Binder design against a WbqC-like family protein

The target was a WbqC-like family protein from Chitinophagaceae.

Target sequence: MIKQNNKISPLIIDSQYFGTINYYKILNNFSNIEIEQYESYQKMSFRNRCMVAGSNGVVGLSVPLEKGRGQRELMKDVRISYSDKWQVQHWRTIESCYSRAPFFEFYRDGVWQLLRQKETYLLDLNMATLNWLKKVLKIPGDISLTRQYLKTYPEGVADRRSTILPKNYQQAETCPRYTQVFEDRIGFQPNLSILDLLFCCGPETSSLLQTTF

Starting binder: MRLTRAEREYKREMLAYLRDEIEFYAAMIEFFRRKLARGGKRYDRNRRIYEYAQRRYAENVAAYRAIERL

Here is the predicted structure of the unmutated complex.
Amino acid sequence: MIKQNNKISPLIIDSQYFGTINYYKILNNFSNIEIEQYESYQKMSFRNRCMVAGSNGVVGLSVPLEKGRGQRELMKDVRISYSDKWQVQHWRTIESCYSRAPFFEFYRDGVWQLLRQKETYLLDLNMATLNWLKKVLKIPGDISLTRQYLKTYPEGVADRRSTILPKNYQQAETCPRYTQVFEDRIGFQPNLSILDLLFCCGPETSSLLQTTF
Amino acid sequence: MRLTRAEREYKREMLAYLRDEIEFYAAMIEFFRRKLARGGKRYDRNRRIYEYAQRRYAENVAAYRAIERL
Repeated sequence: MIKQNNKISPLIIDSQYFGTINYYKILNNFSNIEIEQYESYQKMSFRNRCMVAGSNGVVGLSVPLEKGRGQRELMKDVRISYSDKWQVQHWRTIESCYSRAPFFEFYRDGVWQLLRQKETYLLDLNMATLNWLKKVLKIPGDISLTRQYLKTYPEGVADRRSTILPKNYQQAETCPRYTQVFEDRIGFQPNLSILDLLFCCGPETSSLLQTTF
Repeated sequence: MRLTRAEREYKREMLAYLRDEIEFYAAMIEFFRRKLARGGKRYDRNRRIYEYAQRRYAENVAAYRAIERL
């Protein structure tokens, strides 16, 4: 569906690894989206971590980094560590969490192809996940990368960098309600990775991201 | 009837979008058709998804043909 989006000024936002549902709701509201690449890496964020729901609770999947989580490298220069087999571990966890989801088998090959690629840079992995999900979810905005770091942006530019964090992500009142795989065991878990919504709701994910209240 | 430049661009963009939607739901129909042929524990859920994909496919084909005529 072609979407009427009347926000012409750019959105400035960080990249996320299989970002949260609300992250993708934000993206849906803008015609021009600039992904921040010149900001220093920030630990305790969704830049290298996503949250999924297993039978015993929410599970975090973290991409390991060569210089560790305390580094201050520019986001474009952050390198993924391959000393651990994190790709297979993340995949096995995703399978365990979602093998019973209605659309998992339909989307699984696409997700596995993303995870099996050996990206050098974290940003490239995040952009790969973003581009695949943008295509699958028909998110209409144009994606580009920032050309410099600005500490602040003028009025009229939507700066949403670091607004959704692991410490606060489940407090969002606007997360859509849907049936989750393990809801009967652990209760509904809001604002997980977009993968949760995609595997549970399939093509209806696009319309759920366009919620207006 | 003559379309303006903006109307031709809208038509072109809409047809491309609908073509992608038709291809997507065609793939979903085939995937769930094969899954239904195997049977199993989730048959009723898979059948509802299959029927949903068929409806969405038909809706997008009808929309495509309507826009095509503009």

Every structure here is a computed model, and every binding outcome is a prediction from those models, not a measurement.

The first mutant put arginine in place of the binder's Phe31, which lay against target Glu105 and Phe106, and histidine in place of Tyr52, which met target Pro203. The pair was a large predicted loss for binding. No reliable complex emerged; both replacements probably made nonpolar contacts too polar.

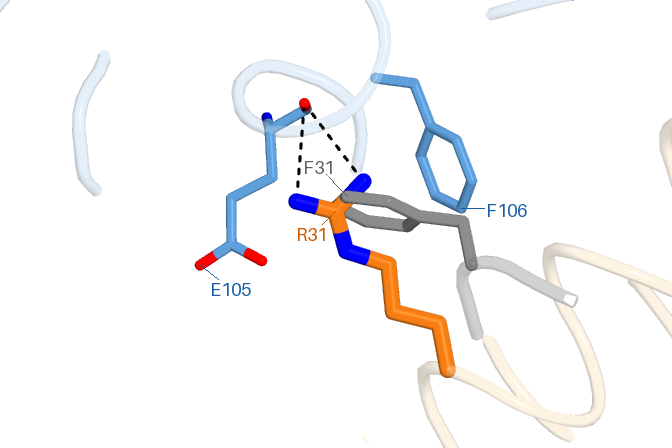
Arginine in place of Phe31 near target Glu105 and Phe106, with the old side chain gray, the new one orange and target residues blue. These views use one predicted model apiece and draw its polar contacts as dashes; some don't hold up in repeat predictions, and the text doesn't count them.

Next came proline in place of Glu21, tyrosine in place of Ala27 and threonine in place of Arg45. On the target, Glu21 had paired with Lys138, Ala27 had grazed Phe106, and Arg45 had hydrogen-bonded to the Arg100 backbone while resting on Pro102. With these replacements, predicted affinity fell sharply. The binder could not be placed with confidence. Proline may have disrupted the first helix, and threonine lacks arginine's reach.

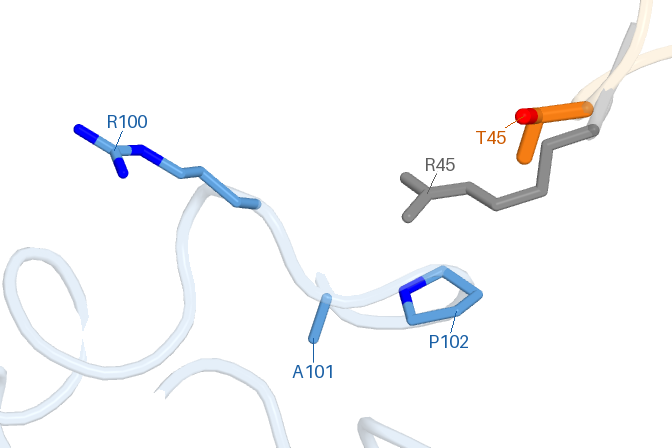
Threonine in place of Arg45, overlaid on the earlier pose near target Arg100, Ala101 and Pro102.

Another mutant had tyrosine in place of Phe31, beside target Glu105 and Phe106, and asparagine in place of Arg45, beside target Arg100 and Pro102. In this binder, they greatly reduced modeled binding. The pose was again uncertain, and either the added hydroxyl or the shorter side chain could have been responsible.

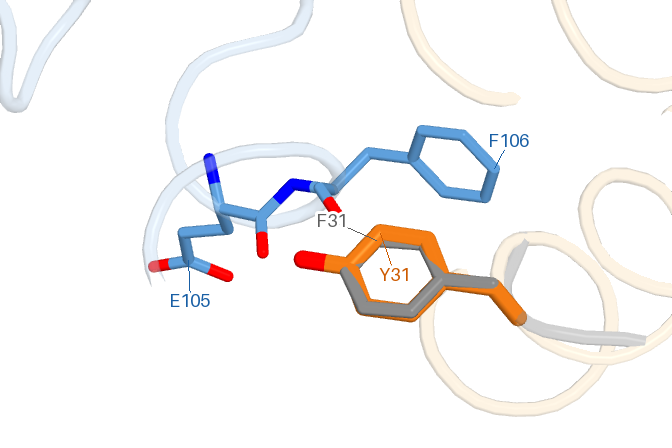
Tyrosine in place of Phe31, overlaid on the earlier pose near target Glu105 and Phe106.

Leucine in place of Phe32 and lysine in place of Ile49 changed two residues touching target Phe103, alongside glutamine in place of Arg45, the Arg100 backbone's partner. These left the binder predicted to bind far less tightly, without a dependable pose. A charge beside the target's aromatic ring was one plausible cost.

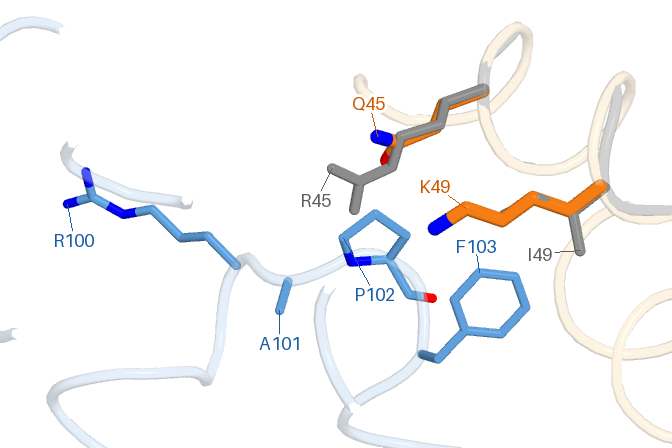
Lysine in place of Ile49 and glutamine in place of Arg45, overlaid on the earlier pose near target residues Arg100 to Phe103.

Aspartate in place of Phe24, which touched target Phe106, Tyr107 and Pro203, came with arginine in place of Ala27, at the edge of Phe106. Together they were a predicted gain for binding, and this mutant became the working design. Asp24 formed a salt bridge with target Lys138, joining binder Asp20 and Glu21, while Arg27 lay against Phe106. The extra charge pairing and the long arginine may together have outweighed the lost ring.

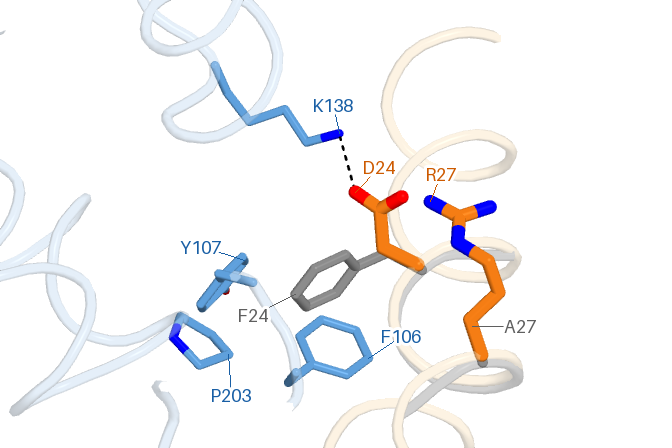
Aspartate in place of Phe24 and arginine in place of Ala27, with target Phe106, Tyr107, Lys138 and Pro203.

Tyrosine in place of Glu21, a partner of target Lys138, was combined with glutamine in place of Phe32, which met target Phe103. Expected affinity dropped steeply. Tyr21 still touched Lys138 and hydrogen-bonded to target Ser206, but the salt bridges from positions 20 and 21 vanished, and Gln32 held no lasting contact. One hydrogen bond apparently could not repay those losses.

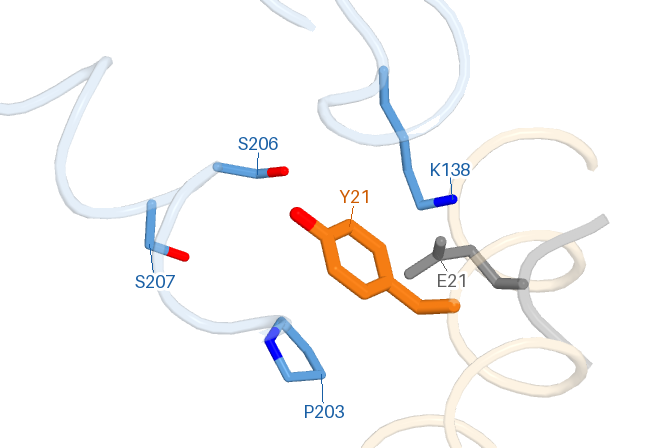
Tyrosine in place of Glu21, with target Lys138, Pro203, Ser206 and Ser207.

The next mutant carried lysine in place of Glu13, which had no persistent target contact, phenylalanine in place of Tyr25, on target Pro203, and tyrosine in place of Arg42, a loop residue grazing target Arg100. The combination boosted predicted binding and became the working design. Contacts at those positions scarcely changed, so they did not explain the gain. Elsewhere, binder Arg56 gained a salt bridge with target Glu204, and Asp20 lost its bridge to Lys138.

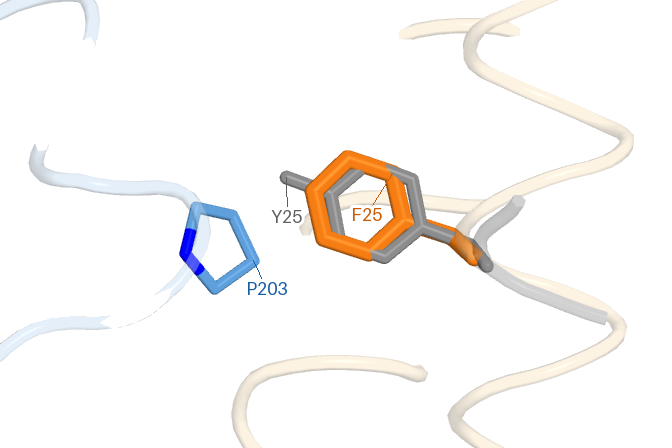
Phenylalanine in place of Tyr25, with target Pro203.

Tryptophan in place of Asp24, which paired with target Lys138, came with glutamate in place of Tyr42, near target Arg100, and valine in place of Ile49, on target Pro102 and Phe103. The mutant was predicted to bind much less tightly. Trp24 met target Phe106, Tyr107 and Val136, Val49 met Phe103 and Pro203, and Glu42 made no stable contact. The binder shifted, pulling Phe25 off Pro203 and Met28 off Phe103, perhaps to accommodate the bulky indole.

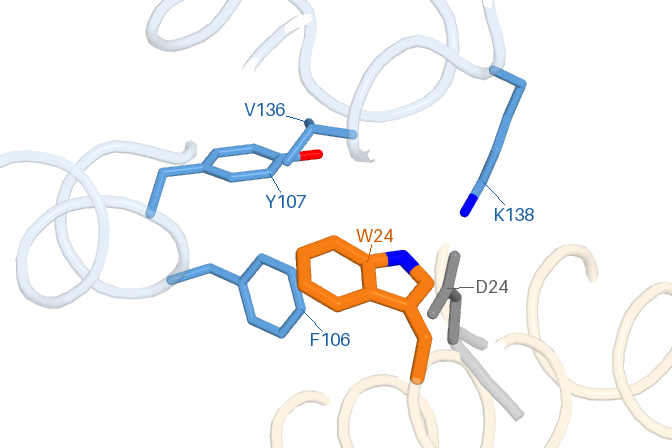
Tryptophan in place of Asp24, with target Phe106, Tyr107, Val136 and Lys138.

Valine in place of Ile22 and arginine in place of Tyr57 altered two positions without regular target contact. The pair was essentially binding-neutral in the prediction and was not kept. Neither new residue engaged the target, which probably explained the tolerance.

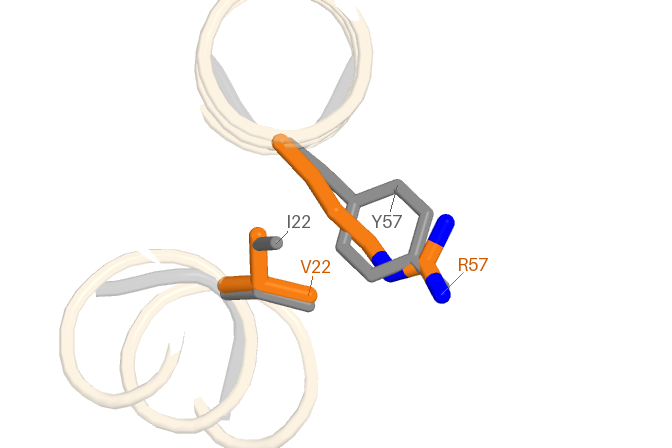
Valine in place of Ile22 and arginine in place of Tyr57, with no target residue near enough to draw.

Asparagine in place of Tyr10, tryptophan in place of Phe25 and leucine in place of Met28 followed. On the target, Tyr10 had touched Gln4, Phe25 had touched Pro203, and Met28 had spanned Phe103, Phe106 and Pro203. Predicted affinity decreased. Trp25 and Leu28 kept their partners and Asp20 regained its salt bridge, but Asn10 lost Gln4, binder Ile49 left Pro102, and Tyr52 lost Pro203 and its hydrogen bond to target Glu204. The reshaped side chains may have unseated the second helix.

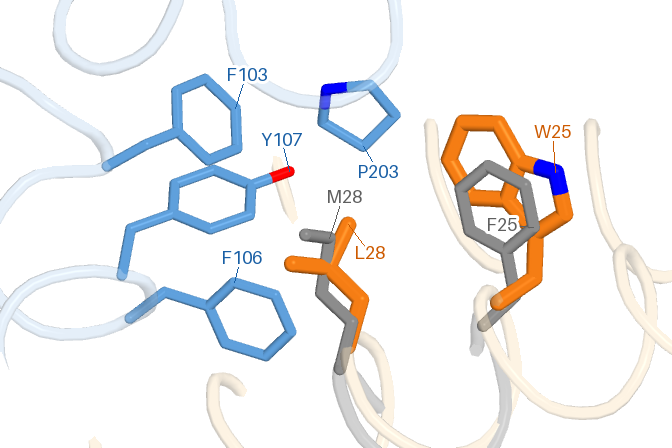
Leucine in place of Met28 and tryptophan in place of Phe25, with target Phe103, Phe106, Tyr107 and Pro203.

Tyrosine in place of Phe31, against target Glu105 and Phe106, was then paired with histidine in place of Arg56, the partner of target Glu204. This strongly reduced computed binding, leaving no trustworthy pose. Both Tyr31 mutants had now behaved this way, suggesting that a hydroxyl fit poorly there, although it was never tested alone.

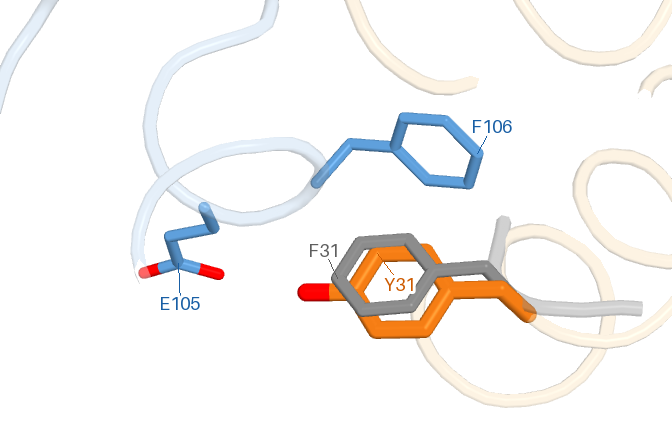
Tyrosine in place of Phe31, overlaid on the earlier pose near target Glu105 and Phe106.

Methionine in place of Phe32, by now resting on target Phe106, came with glutamine in place of Arg45, which held the target's Arg100 backbone and Pro102. They left the binder with much weaker predicted binding. Met32 met Phe103, Gln45 bonded to the backbone of target Cys200, and the binder moved, breaking the Asp24 bridge to Lys138 and the Phe25 contact with Pro203. The original pair may have helped fix its orientation.

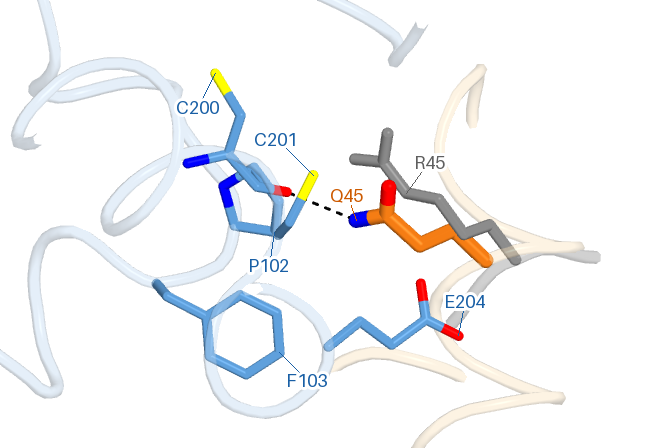
Glutamine in place of Arg45, with the old binder overlaid on the new pose near target Pro102, Phe103, Cys200, Cys201 and Glu204.

Another mutant had tyrosine in place of Glu21, the Lys138 partner, and isoleucine in place of both Arg45, at target Arg100 and Pro102, and Tyr52, at target Pro203 and Glu204. This was a large predicted loss for binding. Tyr21 again traded its salt bridge for a hydrogen bond to target Ser206. Neither isoleucine kept hold of the target, probably being too short and unable to hydrogen-bond through its side chain.

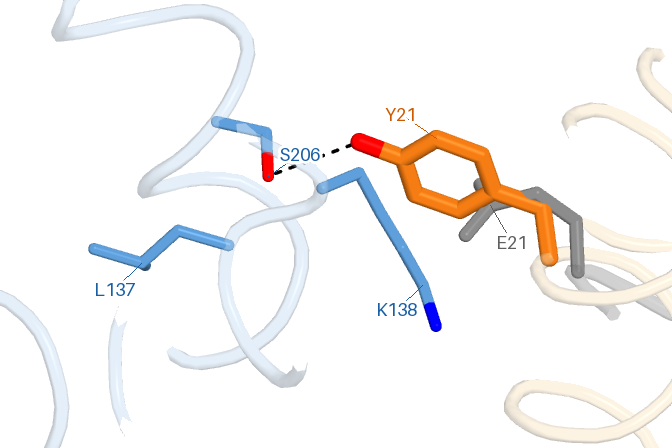
Tyrosine in place of Glu21, with target Leu137, Lys138 and Ser206.

Leucine in place of both Phe32, on target Phe106, and Lys35, paired with target Glu105, accompanied glycine in place of Arg45, at target Arg100 and Pro102. Expected affinity fell a long way. Both leucines settled on Phe103, Leu35 also touched Pro102, and Gly45 lost contact. Binder Arg34 took over Glu105, but the pose shifted and Asp24 lost Lys138. Added hydrophobic contact seemed a poor substitute for the polar anchors.

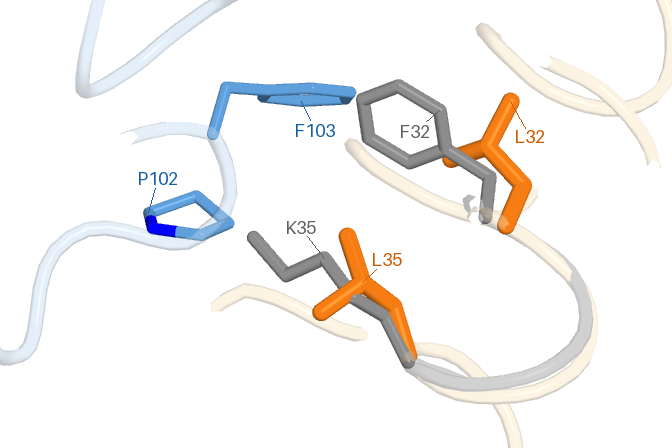
Leucine in place of Phe32 and Lys35, with the old binder overlaid on the new pose near target Pro102 and Phe103.

Tyrosine in place of Asp20, which only brushed target Lys138, came with tryptophan in place of Asp24, which formed a salt bridge with it. These greatly reduced predicted binding. Tyr20 skimmed target Lys135 and Lys138, Trp24 again met Phe106, Tyr107 and Val136, and binder Tyr17 lost Lys138. Both Trp24 mutants suggested that this site preferred an acid to a large ring.

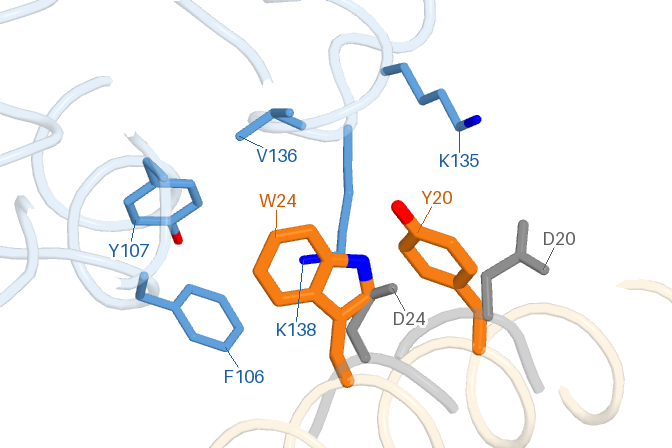
Tryptophan in place of Asp24 and tyrosine in place of Asp20, with target Phe106, Tyr107, Lys135, Val136 and Lys138.

Glutamate in place of Asp20, at the fringe of target Lys138, was tried with lysine in place of Arg56, which paired with target Glu204. The mutant was predicted to bind about as tightly, so the working design stood. Glu20 stayed marginal and Lys56 only grazed Glu204, suggesting that this salt bridge was dispensable, at least with the positive charge retained.

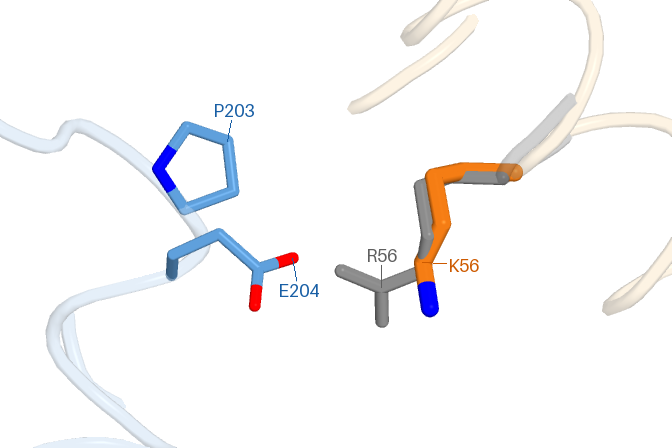
Lysine in place of Arg56, with target Pro203 and Glu204.

Glutamate in place of Asp20, again near target Lys138, was also combined with arginine in place of Lys35, the partner of target Glu105. The pair was roughly binding-neutral in the model and was not adopted. Glu20 remained peripheral and Arg35 kept the salt bridge, so either basic residue apparently served.

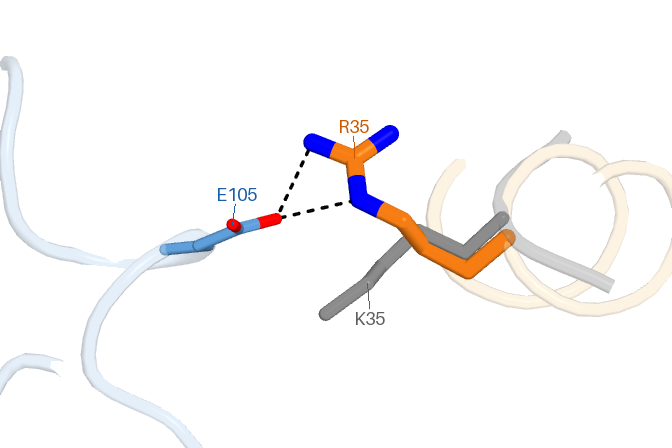
Arginine in place of Lys35, with target Glu105.

The working design, carrying Lys13, Asp24, Phe25, Arg27 and Tyr42, was the best overall. It had a confidently modeled interface and was predicted to bind far better than the starting binder.

Final binder: MRLTRAEREYKRKMLAYLRDEIEDFARMIEFFRRKLARGGKYYDRNRRIYEYAQRRYAENVAAYRAIERL

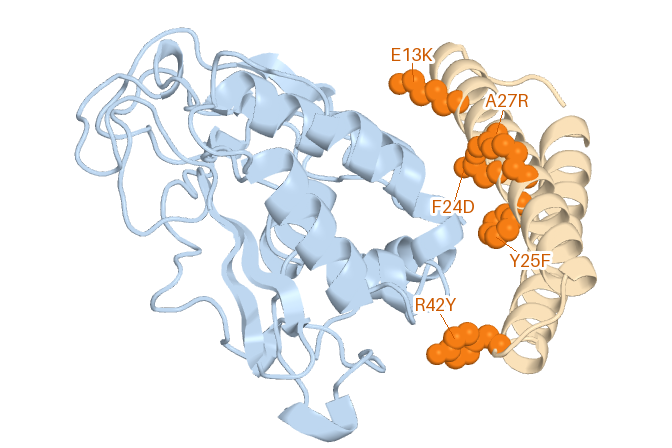
The whole final complex, with the target pale blue, the binder pale orange and side chains differing from the start as orange spheres.

The predictions favored a nonpolar center with charged edges, though no replacement was tested alone. Binder Phe25, Met28, Phe31, Phe32 and Ile49 covered the target's Pro102, Phe103, Phe106 and Pro203, and Tyr52 added a ring on Pro203 and a hydrogen bond to Glu204. Around them, the models favored acids at binder positions 21 and 24 for target Lys138, lysine or arginine at 35 for Glu105, and arginine at 45 to reach the Arg100 backbone. Positions 22 and 57 tolerated change, as did 20 and 56 when their charges were kept. The changes to avoid were tryptophan at 24 and any of the tested replacements of Glu21, Phe31, Phe32, Arg45 or Tyr52, since every mutant carrying one was predicted to bind far worse.